Side-chain swaps in a nanobody against an XRE family transcriptional regulator

The target was an XRE family transcriptional regulator from the PVC group, possibly a single domain of it.

Target sequence: MITVKRKVQFTREAHGRRRVAPATTEPKPVEPGRVPRISRLMAVAIRLERMLQTREVSDIHELARLGHVTQPRMSQILALTLLAPDIQEELLFLPRVTAGKSAIHEKMLRPISAEIDWARQREMWRKAVAGR

Starting nanobody, numbered sequentially like the target: QLQLQESGPGLVKPSETLSLTCTVSGGSIISSDYKWGWIRQPPGKGLEWIGAIYNSGASVYNPSLENRVTISVDTSKNQFSLKLSSVTAADTAVYYCARLEVKGSYVDHRGQGTLVTVSS

The predicted pose of the binder on its target:
Amino acid sequence: MITVKRKVQFTREAHGRRRVAPATTEPKPVEPGRVPRISRLMAVAIRLERMLQTREVSDIHELARLGHVTQPRMSQILALTLLAPDIQEELLFLPRVTAGKSAIHEKMLRPISAEIDWARQREMWRKAVAGR
Amino acid sequence: QLQLQESGPGLVKPSETLSLTCTVSGGSIISSDYKWGWIRQPPGKGLEWIGAIYNSGASVYNPSLENRVTISVDTSKNQFSLKLSSVTAADTAVYYCARLEVKGSYVDHRGQGTLVTVSS
Repeated sequence: MITVKRKVQFTREAHGRRRVAPATTEPKPVEPGRVPRISRLMAVAIRLERMLQTREVSDIHELARLGHVTQPRMSQILALTLLAPDIQEELLFLPRVTAGKSAIHEKMLRPISAEIDWARQREMWRKAVAGR
Repeated sequence: QLQLQESGPGLVKPSETLSLTCTVSGGSIISSDYKWGWIRQPPGKGLEWIGAIYNSGASVYNPSLENRVTISVDTSKNQFSLKLSSVTAADTAVYYCARLEVKGSYVDHRGQGTLVTVSS
């Protein structure tokens, strides 16, 4: 049996980077803002789950070490994959933050990811987003 | 076909560890396409995730329970198990084991459930 071990780095998945530059793009250098932390965590969670599914790593100890996180933290990150697919997609494509903090935090998602019924997850998500 | 059966004590004293086993029959627990989970339903409340375990041994837990929960796999017996430590009356619930597709975390099979009461 050949076991392939891969070094895992937190990488920025460039899915749907949002830019407000409709018909014209000005040539001046503009700081694009930063990808919200929850969007980065969601992308990491998806990547880590894929590594576990494809057996790129052999156990959670190796995954945590390669990801530069503790085992409890690894579990918290992976819990985001319990969210319904449409919620995960919305998290990935949240607008970049140019000032202050993102309105959407990991803590808000914890009760939602604990809900098994996706219809109830979507209702909780809509209420959380609307309250912002 | 695929069947999941929970087993374990139905009564647990406060502060002790709740321990359940799920026996999988009609299919193999060794599959990279599936992960194996525990769900509970407290009386009069909805279902909530406890956690799941991948074939690799990696686990994902409900963050509100993560300090007290362990899920493990015994491939030789085609079983996976739950341990929830330091239980209180709030942990009284019907407990279900489940098979989930890894992609999307869809539950495609669930056991019949077993009531665990936490009481003196």

None of these binders was made or assayed; all structures and binding effects are predictions.

Step 1 introduced N55D+G104T into the binder, and predicted binding was greatly improved. In CDR2, N55 had only grazed the target's R55, whereas the similarly sized but negatively charged aspartate formed a salt bridge with it. In CDR3, G104 had made light contact with target P85 and W118, and threonine extended this to T81 and L83. The salt bridge was the more obvious chemical gain, but the swaps arrived together, so neither could be credited alone. This variant became the incumbent, the design on which further swaps were made and judged.

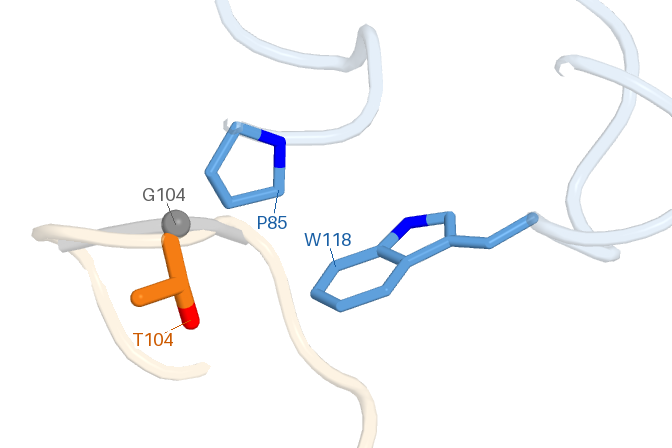
G104T near target P85 and W118, with the old side chain in gray, the new one in orange and target residues in blue. Here and below, any dashes link polar atoms that lie close in one sampled model; only those that persist from model to model count as bonds in the text.

Step 2, V102K in CDR3, came out far behind in the prediction. Valine had rested against target E49 and Q53, and the lysine variant could not be placed reliably. A lysine near a glutamate may look attractive, but this spot probably suited a compact nonpolar group better than a long, charged one.

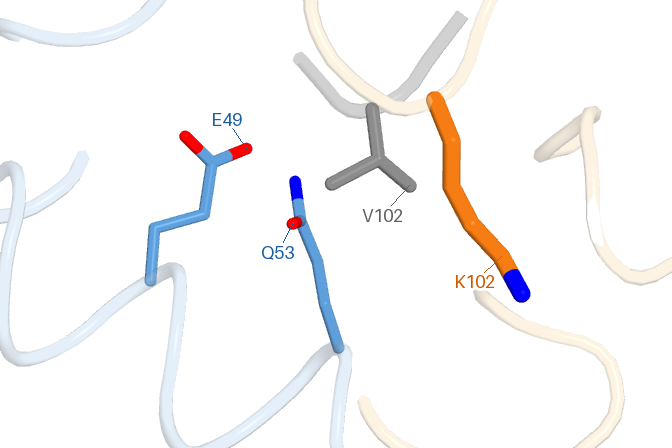
V102K beside target E49 and Q53.

In step 3, L100I in CDR3 was computed to be strongly unfavorable. Leucine had brushed target L82, while isoleucine made no consistent target contact, and the binder's S105 also lost its packing against L82. Isoleucine branches closer to the backbone than leucine does, so it may have disturbed the shape of the loop.

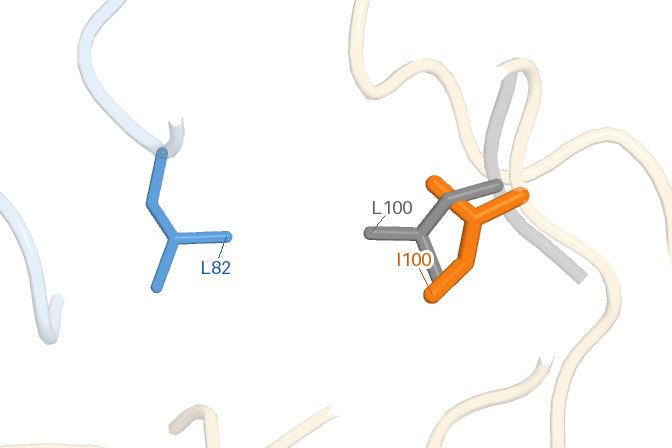
L100I beside target L82.

T104H, in step 4, was predicted to diminish binding. Histidine kept the light contacts with target P85 and W118 but lost those with T81 and L83, perhaps because its ring fitted less well than the smaller threonine. Elsewhere, binder S59 gained a backbone hydrogen bond to target S75 and binder V60 gained contact with target L82, without making up the difference.

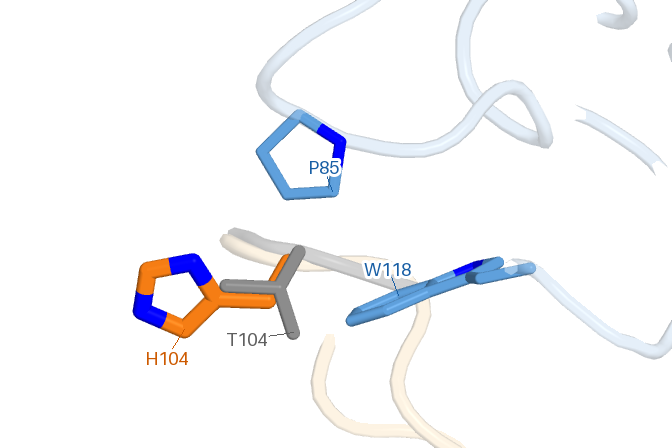
T104H near target P85 and W118.

Step 5 tried V60Q in CDR2, and predicted binding was sharply reduced. Valine had sat against target L78 and A79. The glutamine variant gave no trustworthy bound structure, so its contacts could not be read, though a polar amide was probably a poor match for that nonpolar patch.

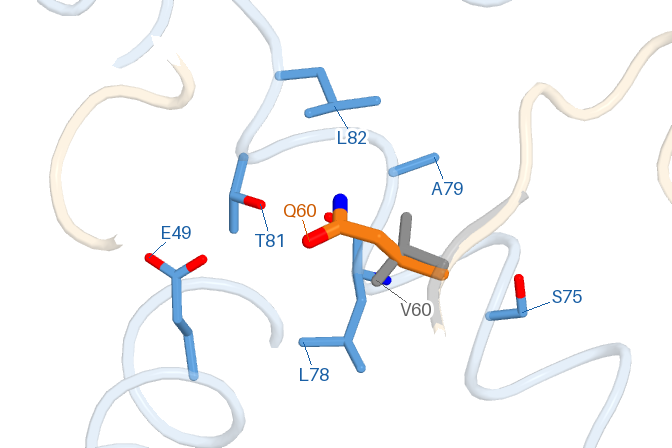
V60Q laid onto the incumbent's pose, with target E49, S75, L78, A79, T81 and L82.

Step 6, S32Y in CDR1, left predicted binding essentially unchanged. The hydrogen bond to target Q53 survived, as it came from the binder's backbone, and the new ring lay against target R55. The S59 and V60 contacts seen in step 4 reappeared, but binder E66 and V107 lost their packing against target Q76 and I116, respectively. Gains and losses may have canceled, and the incumbent kept serine.

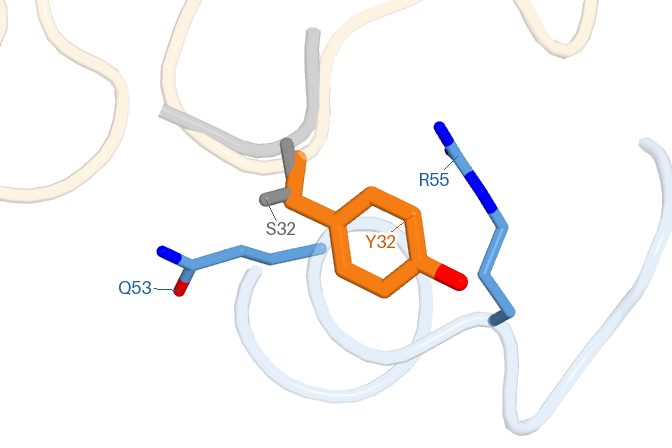
S32Y with target Q53 and R55.

In step 7, D33S in CDR1 was predicted to be harmful. Aspartate had made only marginal contact with target Q53, and serine had no lasting contact at all. So small a change at the interface did not readily explain the result.

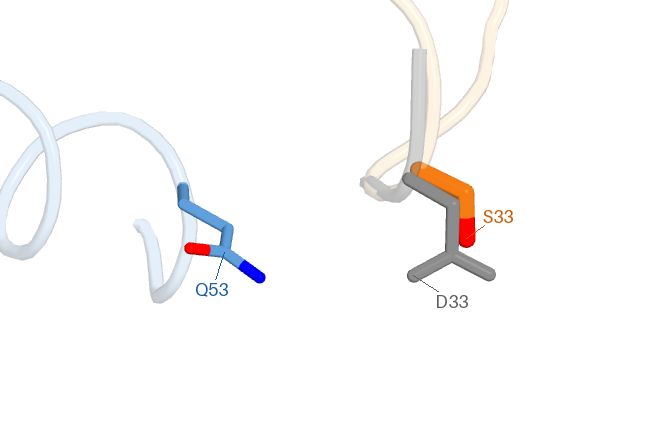
D33S near target Q53.

Step 8 combined D33N+Y61L and came out behind in the prediction. Asparagine, like serine, lost the faint contact with target Q53. In CDR2, leucine preserved the backbone hydrogen bond from position 61 to target S75, and binder V60 picked up target L82. Both variants lacking D33 had now fared worse, hinting that its charge mattered, although Y61L could have contributed here.

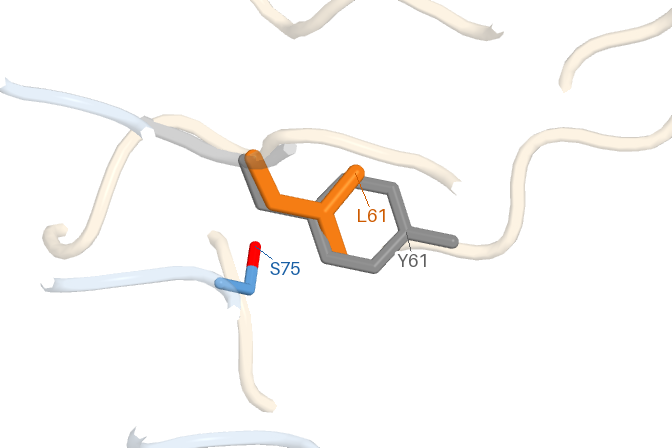
Y61L beside target S75.

Y106R in CDR3, step 9, was computed to be unfavorable. Tyrosine and arginine both leaned on target W118, so no lost contact accounted for the drop. A positive charge may have been less welcome there than an uncharged ring.

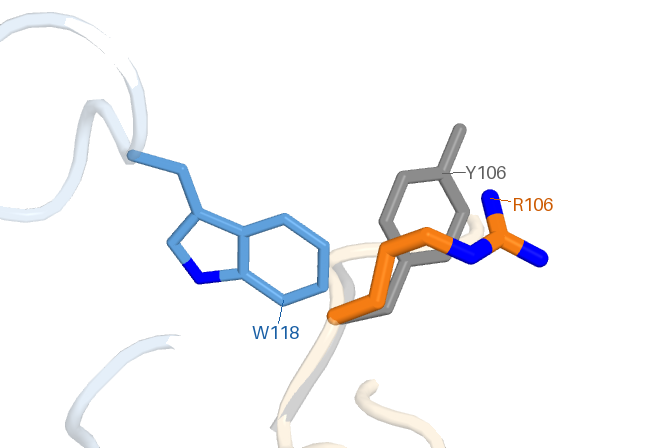
Y106R beside target W118.

Step 10, K103G in CDR3, was predicted to boost binding. Lysine had only skimmed target Q53, whereas with glycine the backbone formed a hydrogen bond to target E49. Glycine can adopt backbone angles that other residues rarely do, which may have let the loop turn toward the glutamate. Although binder E66 and V107 no longer packed against target Q76 and I116, this variant became the incumbent.

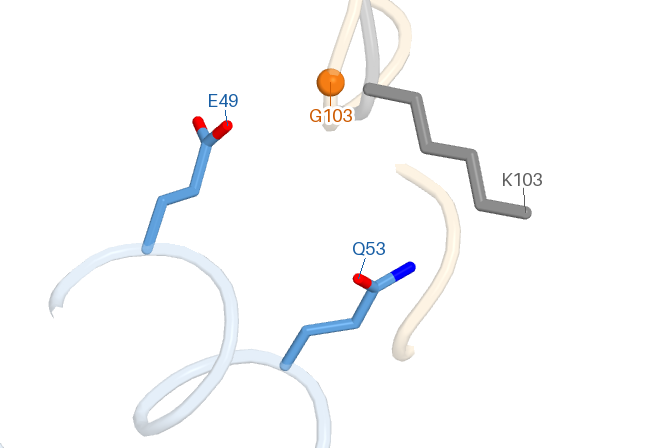
K103G with target E49 and Q53.

In step 11, A58V in CDR2 came out ahead in the prediction. Alanine had contacted target L52, D59 and I60, and valine retained just the two hydrophobic partners, L52 and I60. Its additional carbons probably filled the space against them more snugly, showing how a shorter list of partners can accompany a better result. The swap was carried forward.

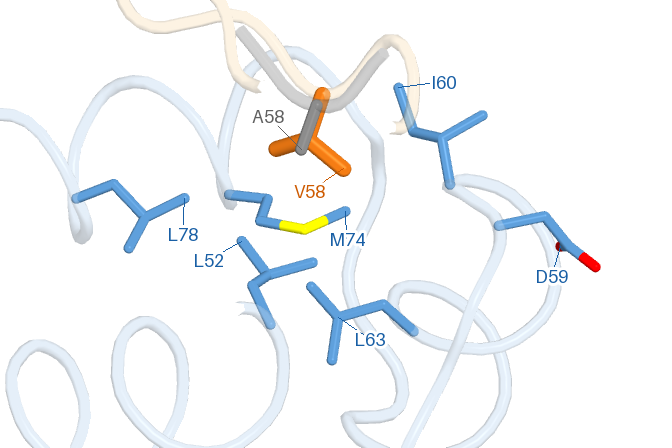
A58V among target L52, D59, I60, L63, M74 and L78.

Step 12 enlarged the same side chain with V58I, and predicted binding was reduced. Isoleucine met the same target residues, L52 and I60, and binder S59 gained its backbone hydrogen bond to target S75. These contacts did not explain the loss, but one more carbon may have exceeded the available room.

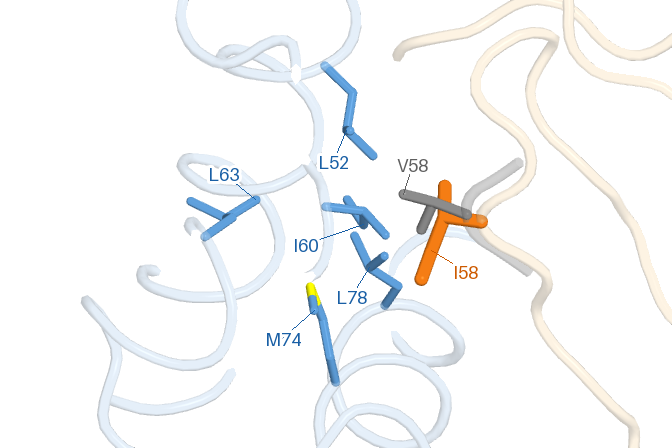
V58I among target L52, I60, L63, M74 and L78.

V60D, in step 13, was predicted to be very harmful. Aspartate still lay against target L78 and A79, and binder V58 even reached target L63. The likely cost was stripping water from a charged group to set it against a nonpolar surface. Together with V60Q, this pointed to a need for a hydrophobic residue here.

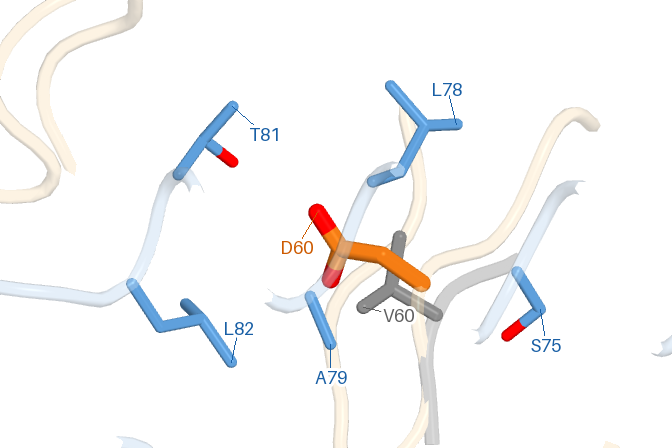
V60D with target S75, L78, A79, T81 and L82.

Step 14 paired D55Y+V58G and fell far behind in the prediction. Tyrosine replaced the salt bridge to target R55 with a glancing contact, while glycine lost target L52 and scarcely reached I60. Binder E66 also lost its hydrogen bond to target Q76. A charge pair and hydrophobic packing disappeared at once, so their shares of the damage could not be separated.

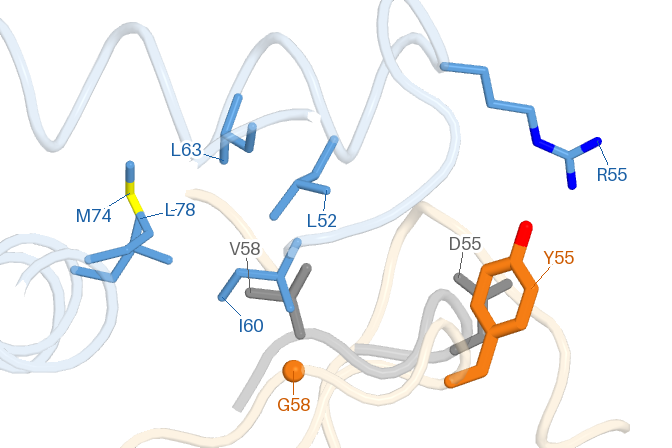
D55Y+V58G with target L52, R55, I60, L63, M74 and L78.

In step 15, Y106L was predicted to be harmless but brought no clear gain. Leucine lay against target W118 as tyrosine had. Read alongside Y106R, this suggested that an uncharged side chain with nonpolar surface was enough, whether aromatic or not. The incumbent kept tyrosine.

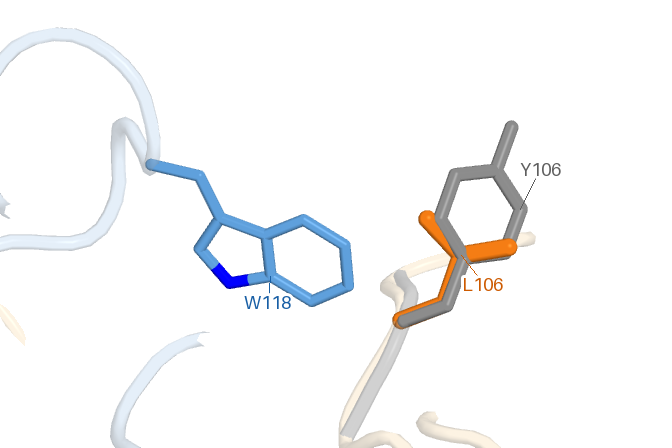
Y106L beside target W118.

The best design overall was the incumbent from step 11, carrying N55D+A58V+K103G+G104T. Its predicted binding was greatly improved over the start, and its interface was modelled with confidence.

Final sequence: QLQLQESGPGLVKPSETLSLTCTVSGGSIISSDYKWGWIRQPPGKGLEWIGAIYDSGVSVYNPSLENRVTISVDTSKNQFSLKLSSVTAADTAVYYCARLEVGTSYVDHRGQGTLVTVSS

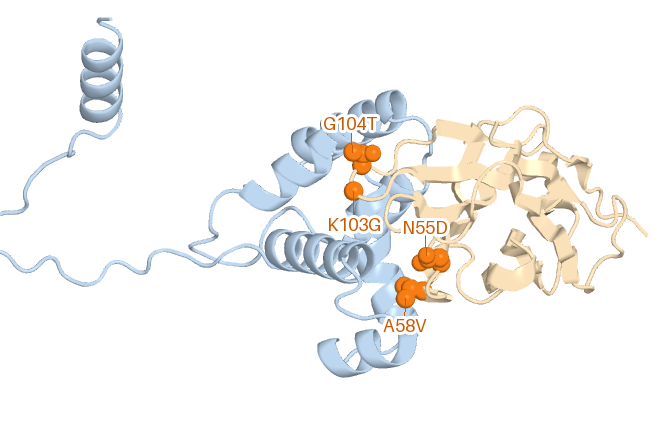
The final complex, with the target in pale blue, the binder in pale orange and the side chains that differ from the start as orange spheres.

For this target, the predictions favored a CDR2 that combined charge pairing with closely sized hydrophobic groups. That meant aspartate at 55 facing target R55, valine at 58 against target L52 and I60, and valine at 60 against target L78 and A79. In CDR3 they favored leucine at 100, valine at 102, glycine at 103 with its backbone bonded to target E49, threonine over histidine at 104, and tyrosine or leucine at 106 against target W118.

Other binder residues supported the modelled interface but were never varied, so their preferences remained unknown. K35 formed a salt bridge with target E49, and Y54 made a hydrogen bond to the same residue. In the framework, I39, L47 and W49 covered target I116, with W49 also meeting target L82 and A114, while P63 rested on target R110 and E66 hydrogen-bonded to target Q76.

The predictions argued against polar or charged side chains at binder position 60, positive charges at 102 and 106, isoleucine at 100, replacing D33, and going smaller or larger than valine at 58. They favored a match in size and polarity more consistently than they favored added contacts.